Client: The target is a helicase, or possibly one domain of it.

Target sequence: MDEKMLTLKQESEIKEKALKLKEEKKLRKVYPMAVFGDTDCGEKEVYVAYMGEPTFPQFSKFMAASKKDEVMAMRTLARDCFLDGDRELVDNDSLFLFGLMGQLSELITTRQSVLVN

Starting binder: DLMSGDDPARFRRAVRLFQKIRQGRMPPAEMTAFLETLSPRSAADTLDALLRARILRTGDPRARAFRRRVRRLARAGGSQEEFIALYAEIARAL

Here is the predicted structure of the unmutated complex.
């Protein structure tokens, strides 16, 4: 089975909205994340959430909460960083949570490298 | 509860764990140990993510059937132990 991919139009619309949010909210970066649904189960074809970078207090809250329940801590972090889009992703979607961690890992690695240097 | 001095390392380990789960590369004993640390809701979310990733990758109807079972058990207020038992079935079948 082939991996699902965004169309060029979908990708363009997502990038345009991310840029608009970045400018409106005066942010360094906005991270759009797209998750494909299982349309055989009545889900939408594509869901999109626009995420901000976690602040230090948000990371601190996540790290404290993860000592007890890492998955619930991840859901809380997702809610804290959500800017716009399909809110059901941060409220109810399990696959989004696991994809978000991959995205945030790259951010943390980059920040940690800069801070240490 | 306060932040530990090793928070970044713990975060990176959690990320690698979640990537393994999504990719279906988590050995069953390791997955069982992980599920034992979670609330029932988080266990359900973990199994749902595993199955959904497999459905999107392969379209496997068995994974869809198991996903319906996970969601049904969650609505019924299933325990952590029940989700672990369901995971054992998933691991044997898939």
């Amino acid at each position: 089975m082939d991996e699902k991919m965004l169309t060029l139009k979908q990708e363009s619309e997502i990038k345009e909205k991310a840029l608009k949010l970045k400018e409106e909210k005066k942010l360094r970066k906005v991270y759009p994340m797209a998750v494909f649904g299982d349309t055989d189960c009545g889900e939408k074809e594509v869901y999109v959430a626009y995420m901000g970078e976690p602040t230090f207090p948000q990371f601190s809250k996540f790290m404290a909460a993860s000592k007890k329940d890492e998955v619930m801590a991840m859901r809380t972090l997702a809610r804290d960083c959500f800017l716009d889009g399909d809110r059901e992703l941060v409220d109810n979607d399990s696959l989004f949570l696991f994809g978000l961690m991959g995205q945030l890992s790259e951010l943390i690695t980059t920040r940690q490298s800069v801070l240490v240097n | 509860d306060l932040m530990s001095g090793d928070d970044p390392a713990r975060f990176r380990r959690a990320v690698r764990l979640f990537q393994k789960i999504r990719q279906g590369r988590m050995p069953p004993a390791e997955m069982t140990a992980f599920l034992e640390t979670l609330s029932p809701r988080s266990a359900a979310d973990t199994l749902d993510a595993l199955l959904r990733a497999r459905i999107l990758r392969t379209g496997d109807p068995r994974a869809r059937a198991f996903r319906r079972r996970v969601r049904r058990l969650a609505r019924a207020g299933g325990s952590q132990e029940e989700f672990i038992a369901l995971y054992a079935e998933i691991a044997r079948a898939l």

Consultant: All structures and binding outcomes here are computed rather than measured.

Client: What does T46->V do, in helix 3 of the binder?

Consultant: Computed binding goes down. The threonine rests against target F98, but the mutant cannot be placed reliably, so its contacts are unknown. Valine has almost the same shape, which suggests that the hydroxyl matters. The starting binder remains the parent sequence.

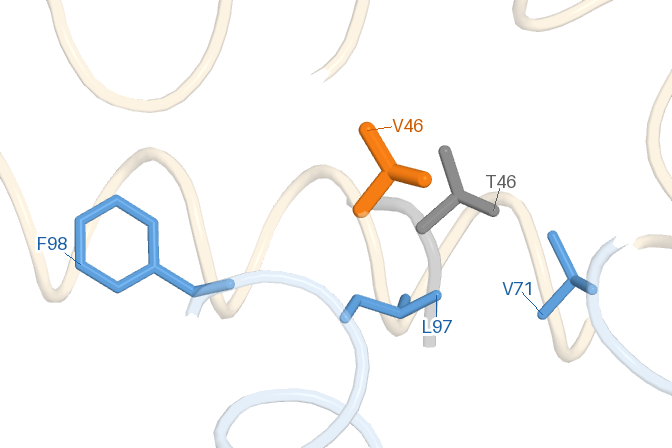
T46->V beside target V71, L97 and F98, with the old side chain gray, the new one orange and target residues blue. The close-ups each come from a single predicted structure, whose polar contacts are dashed; the discussion ignores those that don't recur across predictions.

Client: What about F11->L/V15->T/R71->F?

Consultant: Predicted binding is about the same, so none is kept. In helix 1, leucine holds on to target F62 and I108 and adds F59, but gives up the rest of the ring's broad patch, including M63 and M101. Threonine meets target G102 instead of M101 and S105. Binder R71, in helix 4, only grazes target E43, and its replacement has no lasting partner.

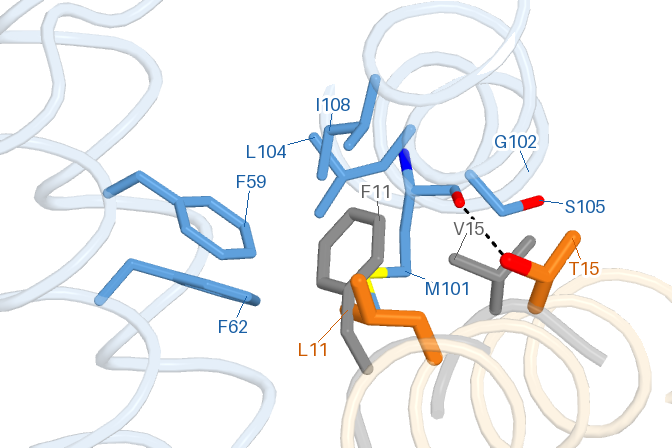
F11->L/V15->T with target F59, F62, M101, G102 and I108.

Client: How does F18->I/L38->D/T46->E fare?

Consultant: It is strongly disfavored by the calculation and is dropped. The original residues cover a largely nonpolar target surface around V71 and F98. Burying carboxylates there is probably costly, but the mutant has no trustworthy placement, and no single mutation can be blamed.

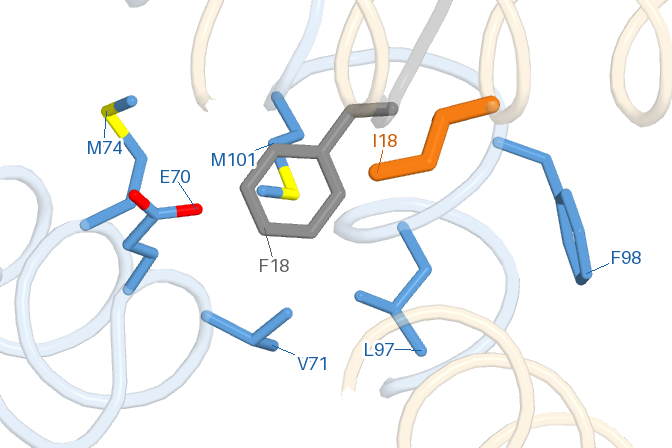
F18->I among target E70, V71, M74, F98 and M101.

Client: And D48->L, in helix 3?

Consultant: Computed binding holds steady, and the parent sequence stays. The aspartate hydrogen-bonds to target S94, whereas leucine makes no consistent contact. That bond appears dispensable.

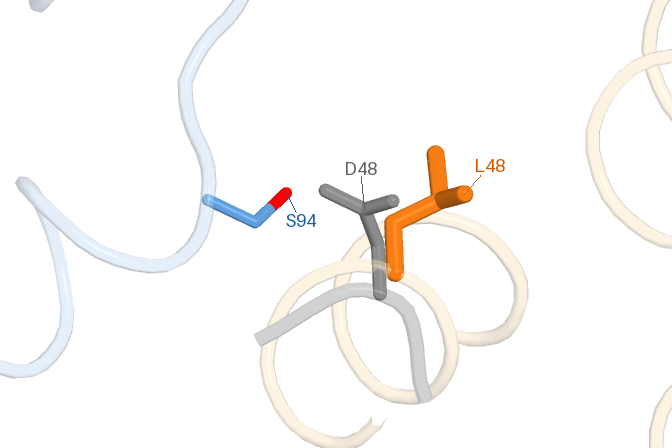
D48->L next to target S94.

Client: What happens with D1->W, at the binder's N-terminus?

Consultant: Expected affinity is essentially unchanged, so it is not adopted. The aspartate has no regular partner, while tryptophan lies against target P54, T55, F56, F59 and R111. Binder F18 also loses target M74. Added contact on a presumably mobile end need not bring a net gain.

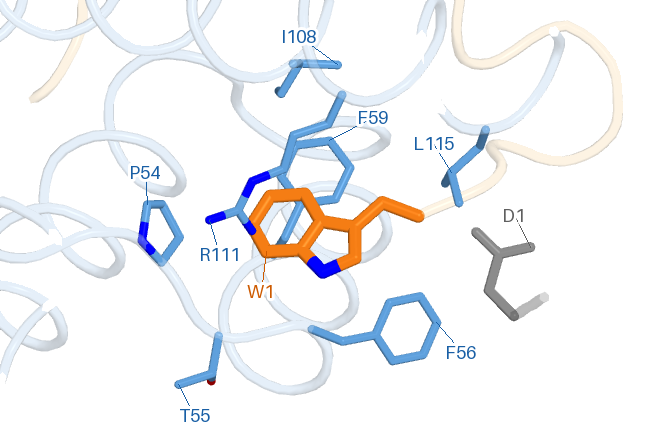
D1->W near target P54, F56, F59 and R111, with the old binder overlaid on the new pose.

Client: What does R52->S do?

Consultant: Predicted binding is stronger, and this mutant becomes the parent sequence. The helix 3 arginine forms a salt bridge with target D93 and a hydrogen bond to the backbone of target F36. Serine gives up both, keeping only the contact with target L95. Meanwhile, binder R41 gains a hydrogen bond to the backbone of target D91, and binder R67 switches from target E43 to D38. The smaller side chain may let the helix settle more comfortably.

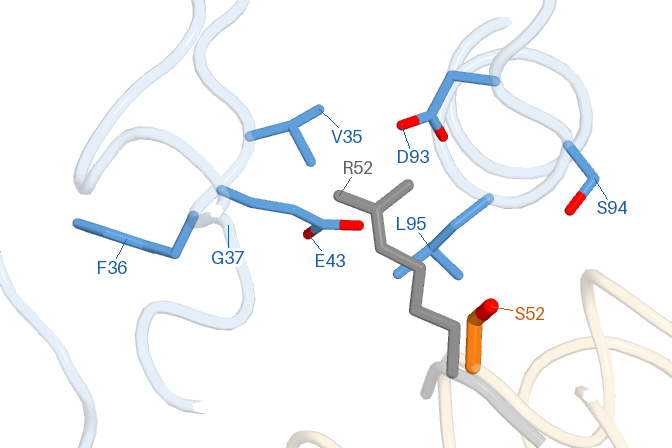
R52->S with target F36, D93, S94 and L95.

Client: And its neighbor, A53->L?

Consultant: That is expected to reduce affinity, so alanine stays. Leucine presses against target L95, which alanine just brushes, but binder R22 loses its contact with that residue and binder R10 loses its hydrogen bond to target S66. The added bulk may displace helix 1.

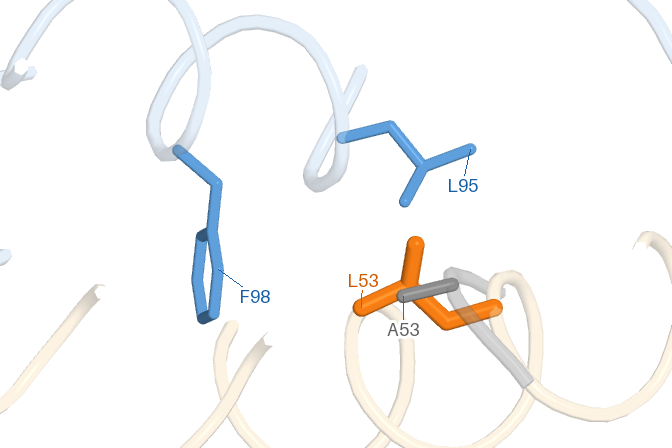
A53->L beside target L95 and F98.

Client: How does F11->L behave alone?

Consultant: The calculation has no clear preference, and phenylalanine is retained. Leucine still reaches target F59, F62, L104 and I108, though no longer M63, M101 or S105. A smaller hydrophobic group seems sufficient for this patch.

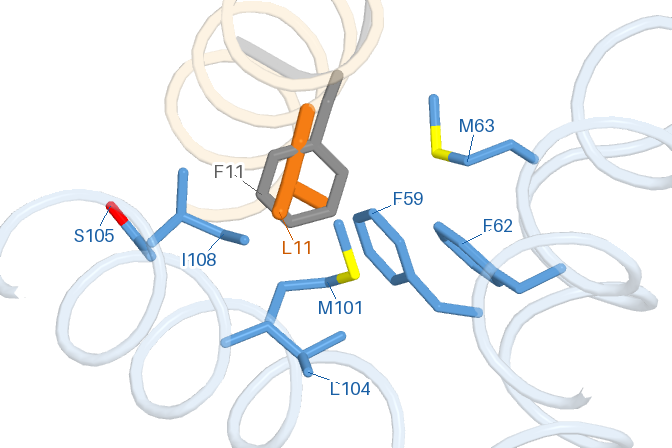
F11->L among target F59, F62, M63, L104 and I108.

Client: What about D1->S?

Consultant: Predicted binding stays level, so the mutation is left out. In this parent sequence the aspartate touches target F56, while serine finds no stable partner. That terminal contact apparently contributes little.

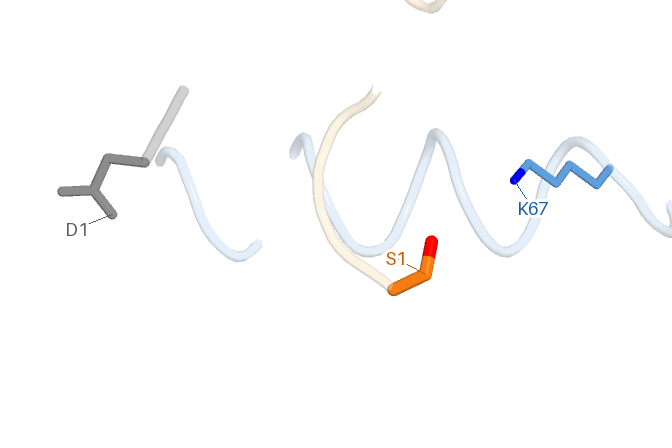
D1->S and target K67, with the old binder superimposed on the new pose.

Client: What comes of L17->R, in helix 1?

Consultant: Computed binding goes up, and the mutation joins R52->S in the parent sequence. Leucine hardly reaches target E70 and offers nothing to its charge. Arginine is longer and positive, and forms a salt bridge with it, which probably explains the gain.

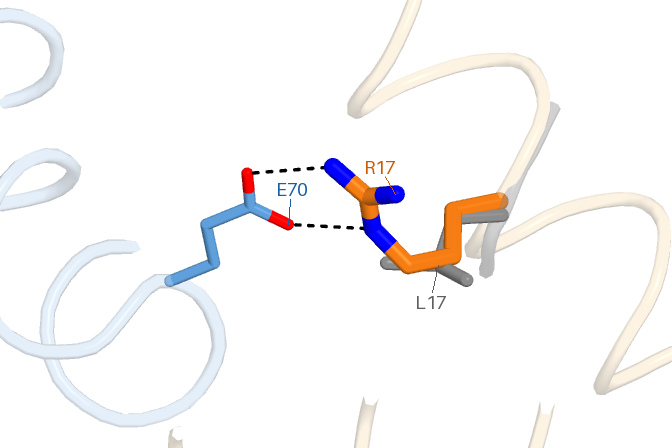
L17->R beside target E70.

Client: And R64->N, in helix 4?

Consultant: There is no appreciable change in predicted affinity, and arginine stays. Its salt bridges to target D38 and D40 disappear with asparagine, as does the one from binder R67 to target D38. These pairs may be exposed enough that water replaces them at little cost.

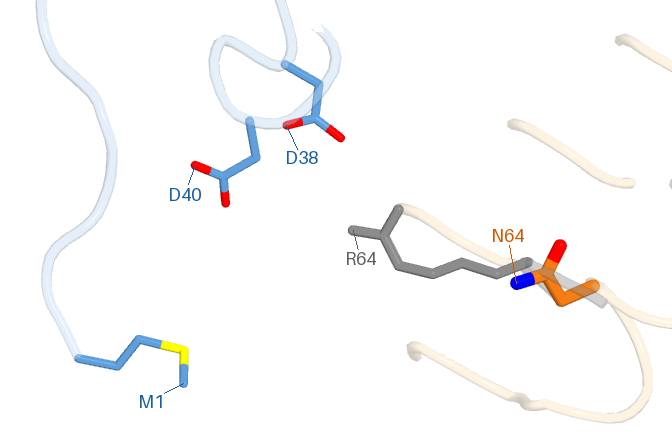
R64->N with target M1, D38 and D40.

Client: How does D7->H/F34->E/R64->K come out?

Consultant: Predicted binding is much weaker, and the set is discarded. Histidine keeps the contact with target M63 and adds F59. Lysine loses the bridges to target D38 and D40, a loss tolerated with asparagine. Suspicion therefore falls on helix 2, where a ring resting on target V71 becomes a negative charge near target E70, although that mutation is not isolated.

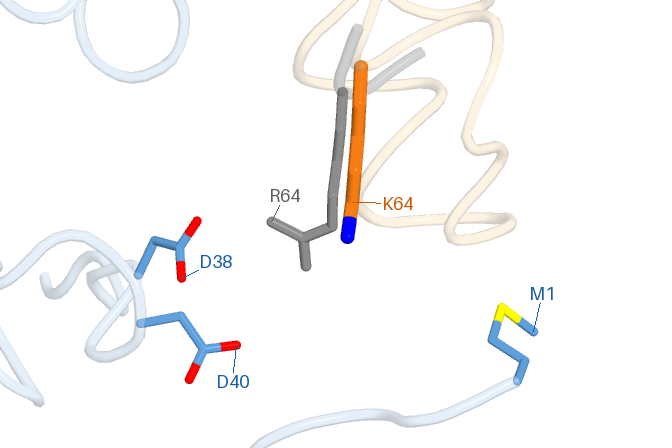
R64->K near target M1, D38 and D40.

Client: What does I21->F do, in helix 1?

Consultant: The calculation disfavors it, so isoleucine remains. Both side chains contact target F98, but in the mutant, binder F18 loses target V71, and binder S52 and L56 lose target L95. The larger ring may prop the neighboring surfaces apart.

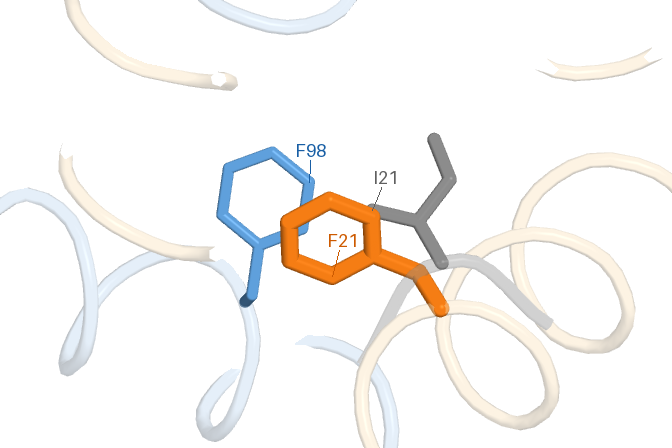
I21->F beside target F98.

Client: And S39->R, in the loop before helix 3?

Consultant: Computed binding hardly moves, and serine is kept. It hydrogen-bonds to target D69 through both backbone and side chain. Arginine preserves the backbone bond and lies against target M72, perhaps making up for the missing hydroxyl.

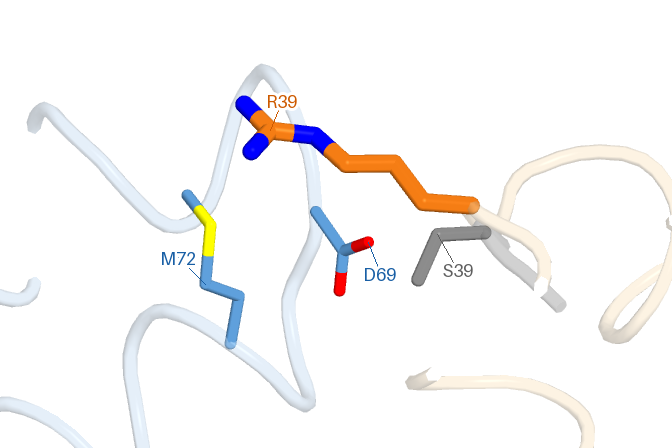
S39->R with target D69 and M72.

Client: What about L2->M/F18->V/R22->K?

Consultant: This mutant is expected to enhance affinity, and all three mutations enter the parent sequence. Methionine has less contact with target S60 than leucine does. Valine keeps the ring's nonpolar target partners M74, F98 and M101 while leaving E70 and V71. Lysine lies along target L95 and F98, where arginine meets F98 and G99. Binder A14 now reaches target E70, and binder R64 loses its salt bridges. Helix 1 may fit better with smaller side chains, but the credit cannot be divided.

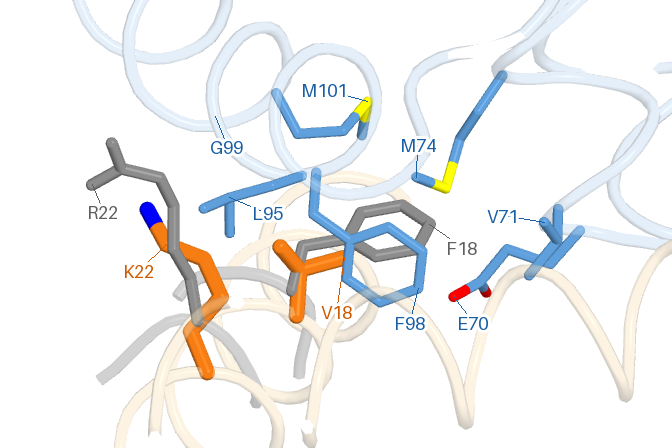
F18->V/R22->K among target M74, L95, F98 and M101.

Client: What happens with D1->Q?

Consultant: Predicted affinity is much the same, so aspartate stays. Its backbone hydrogen bond to target S60 gives way to glancing contacts with target F56, P57 and S60. As with tryptophan and serine, the identity of this residue seems unimportant.

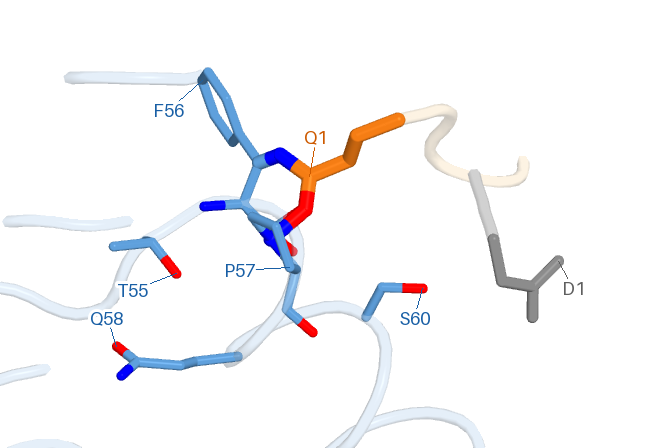
D1->Q near target F56, P57 and S60, with the old binder overlaid on the new pose.

Client: How does M3->L/R17->H/F34->N fare?

Consultant: Computed binding goes down sharply, and none is carried forward. Binder position 3 moves from target F56 and S60 to L115. Histidine offers target E70 a hydrogen bond in place of the salt bridge, and asparagine loses the ring's contacts with target E70 and V71. Both mutants that make binder position 34 polar do badly, which suggests it needs a hydrophobic group, though each carries other changes.

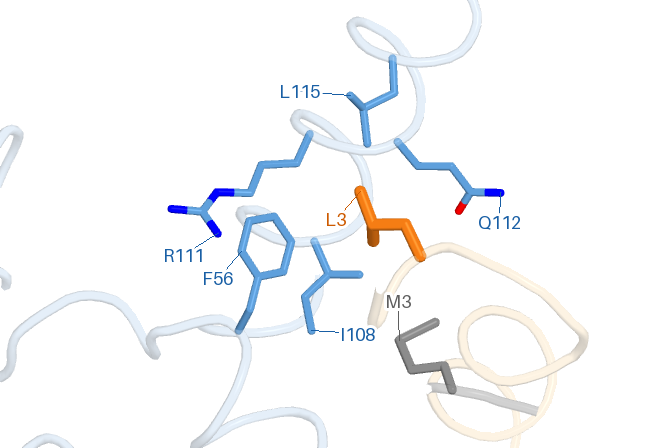
M3->L with target F56, R111 and L115, the old binder superimposed on the new pose.

Client: And A14->L/R17->A/I21->V, all in helix 1?

Consultant: The calculation rates it about even with the parent sequence, which stands. Alanine forfeits the salt bridge to target E70, while leucine keeps position 14 against that residue and extends to target F62 and M74. Valine, like isoleucine, touches target F98. New nonpolar contact may offset the lost charge pair.

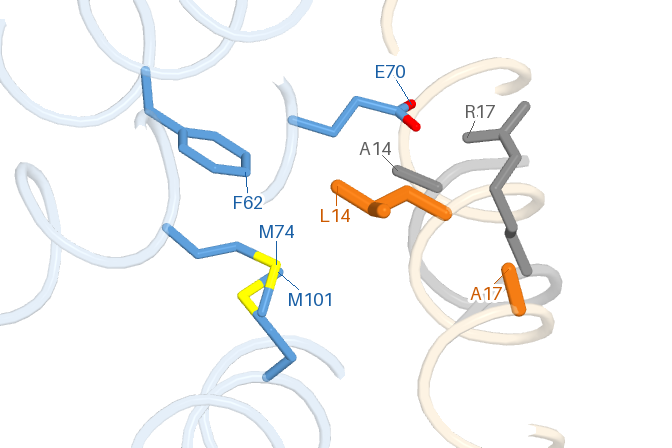
A14->L/R17->A with target F62, E70, M74 and M101.

Client: What does T46->I do?

Consultant: It is expected to reduce affinity greatly, so threonine stays. Isoleucine keeps target F98 and adds V71, yet over in helix 1, binder R10 loses its hold on target M63 and binder F11 loses target F59. Extra bulk may tilt the binder. Since valine is also disfavored, the site probably suits both threonine's size and its polarity, although no contact reveals a role for the hydroxyl.

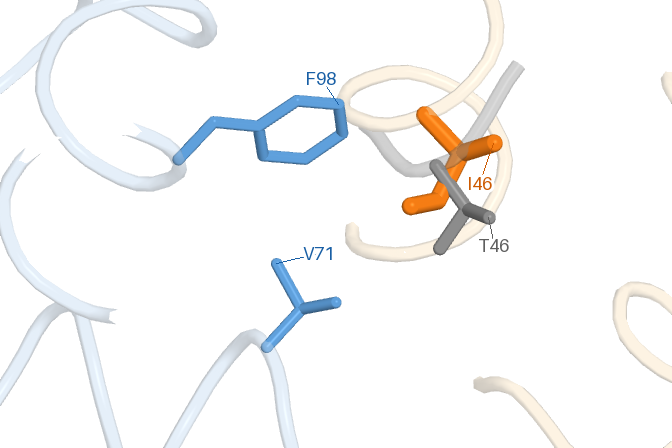
T46->I beside target V71 and F98.

Client: Which design is best overall?

Consultant: The one carrying L2->M/R52->S/L17->R/F18->V/R22->K, whose predicted binding is far stronger than the starting binder's.

Its sequence: DMMSGDDPARFRRAVRRVQKIKQGRMPPAEMTAFLETLSPRSAADTLDALLSARILRTGDPRARAFRRRVRRLARAGGSQEEFIALYAEIARAL

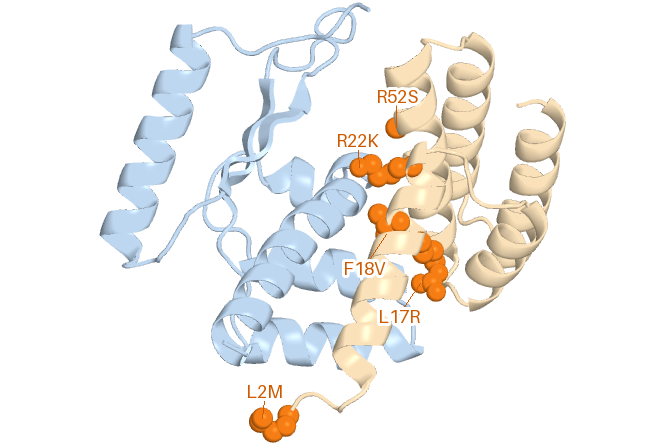
The whole final complex, with the target pale blue, the binder pale orange and side chains that differ from the start as orange spheres.

Client: So what does this target want from a binder?

Consultant: The predictions favor closely fitted nonpolar contact from helices 1 to 3. Binder position 11 takes phenylalanine or leucine against target F62 and I108. Binder V18, I21, T46 and A49 surround target F98, while binder F34 and L38 cover target V71. At the edges, the calculation prefers arginine at binder position 17, opposite target E70, and small residues at binder positions 52 and 53, near target L95.

The best model also has polar links from binder R10 to target M63 and S66, binder S42 to target D69, and binder D45 to target R75, though no mutant tests those positions.

The predictions argue against enlarging binder positions 21 or 53, against a purely hydrophobic replacement for binder T46 and, less certainly, against polar or acidic residues at binder positions 34 and 38. Extra contacts at binder position 1 and salt bridges from helix 4 make little difference to computed binding.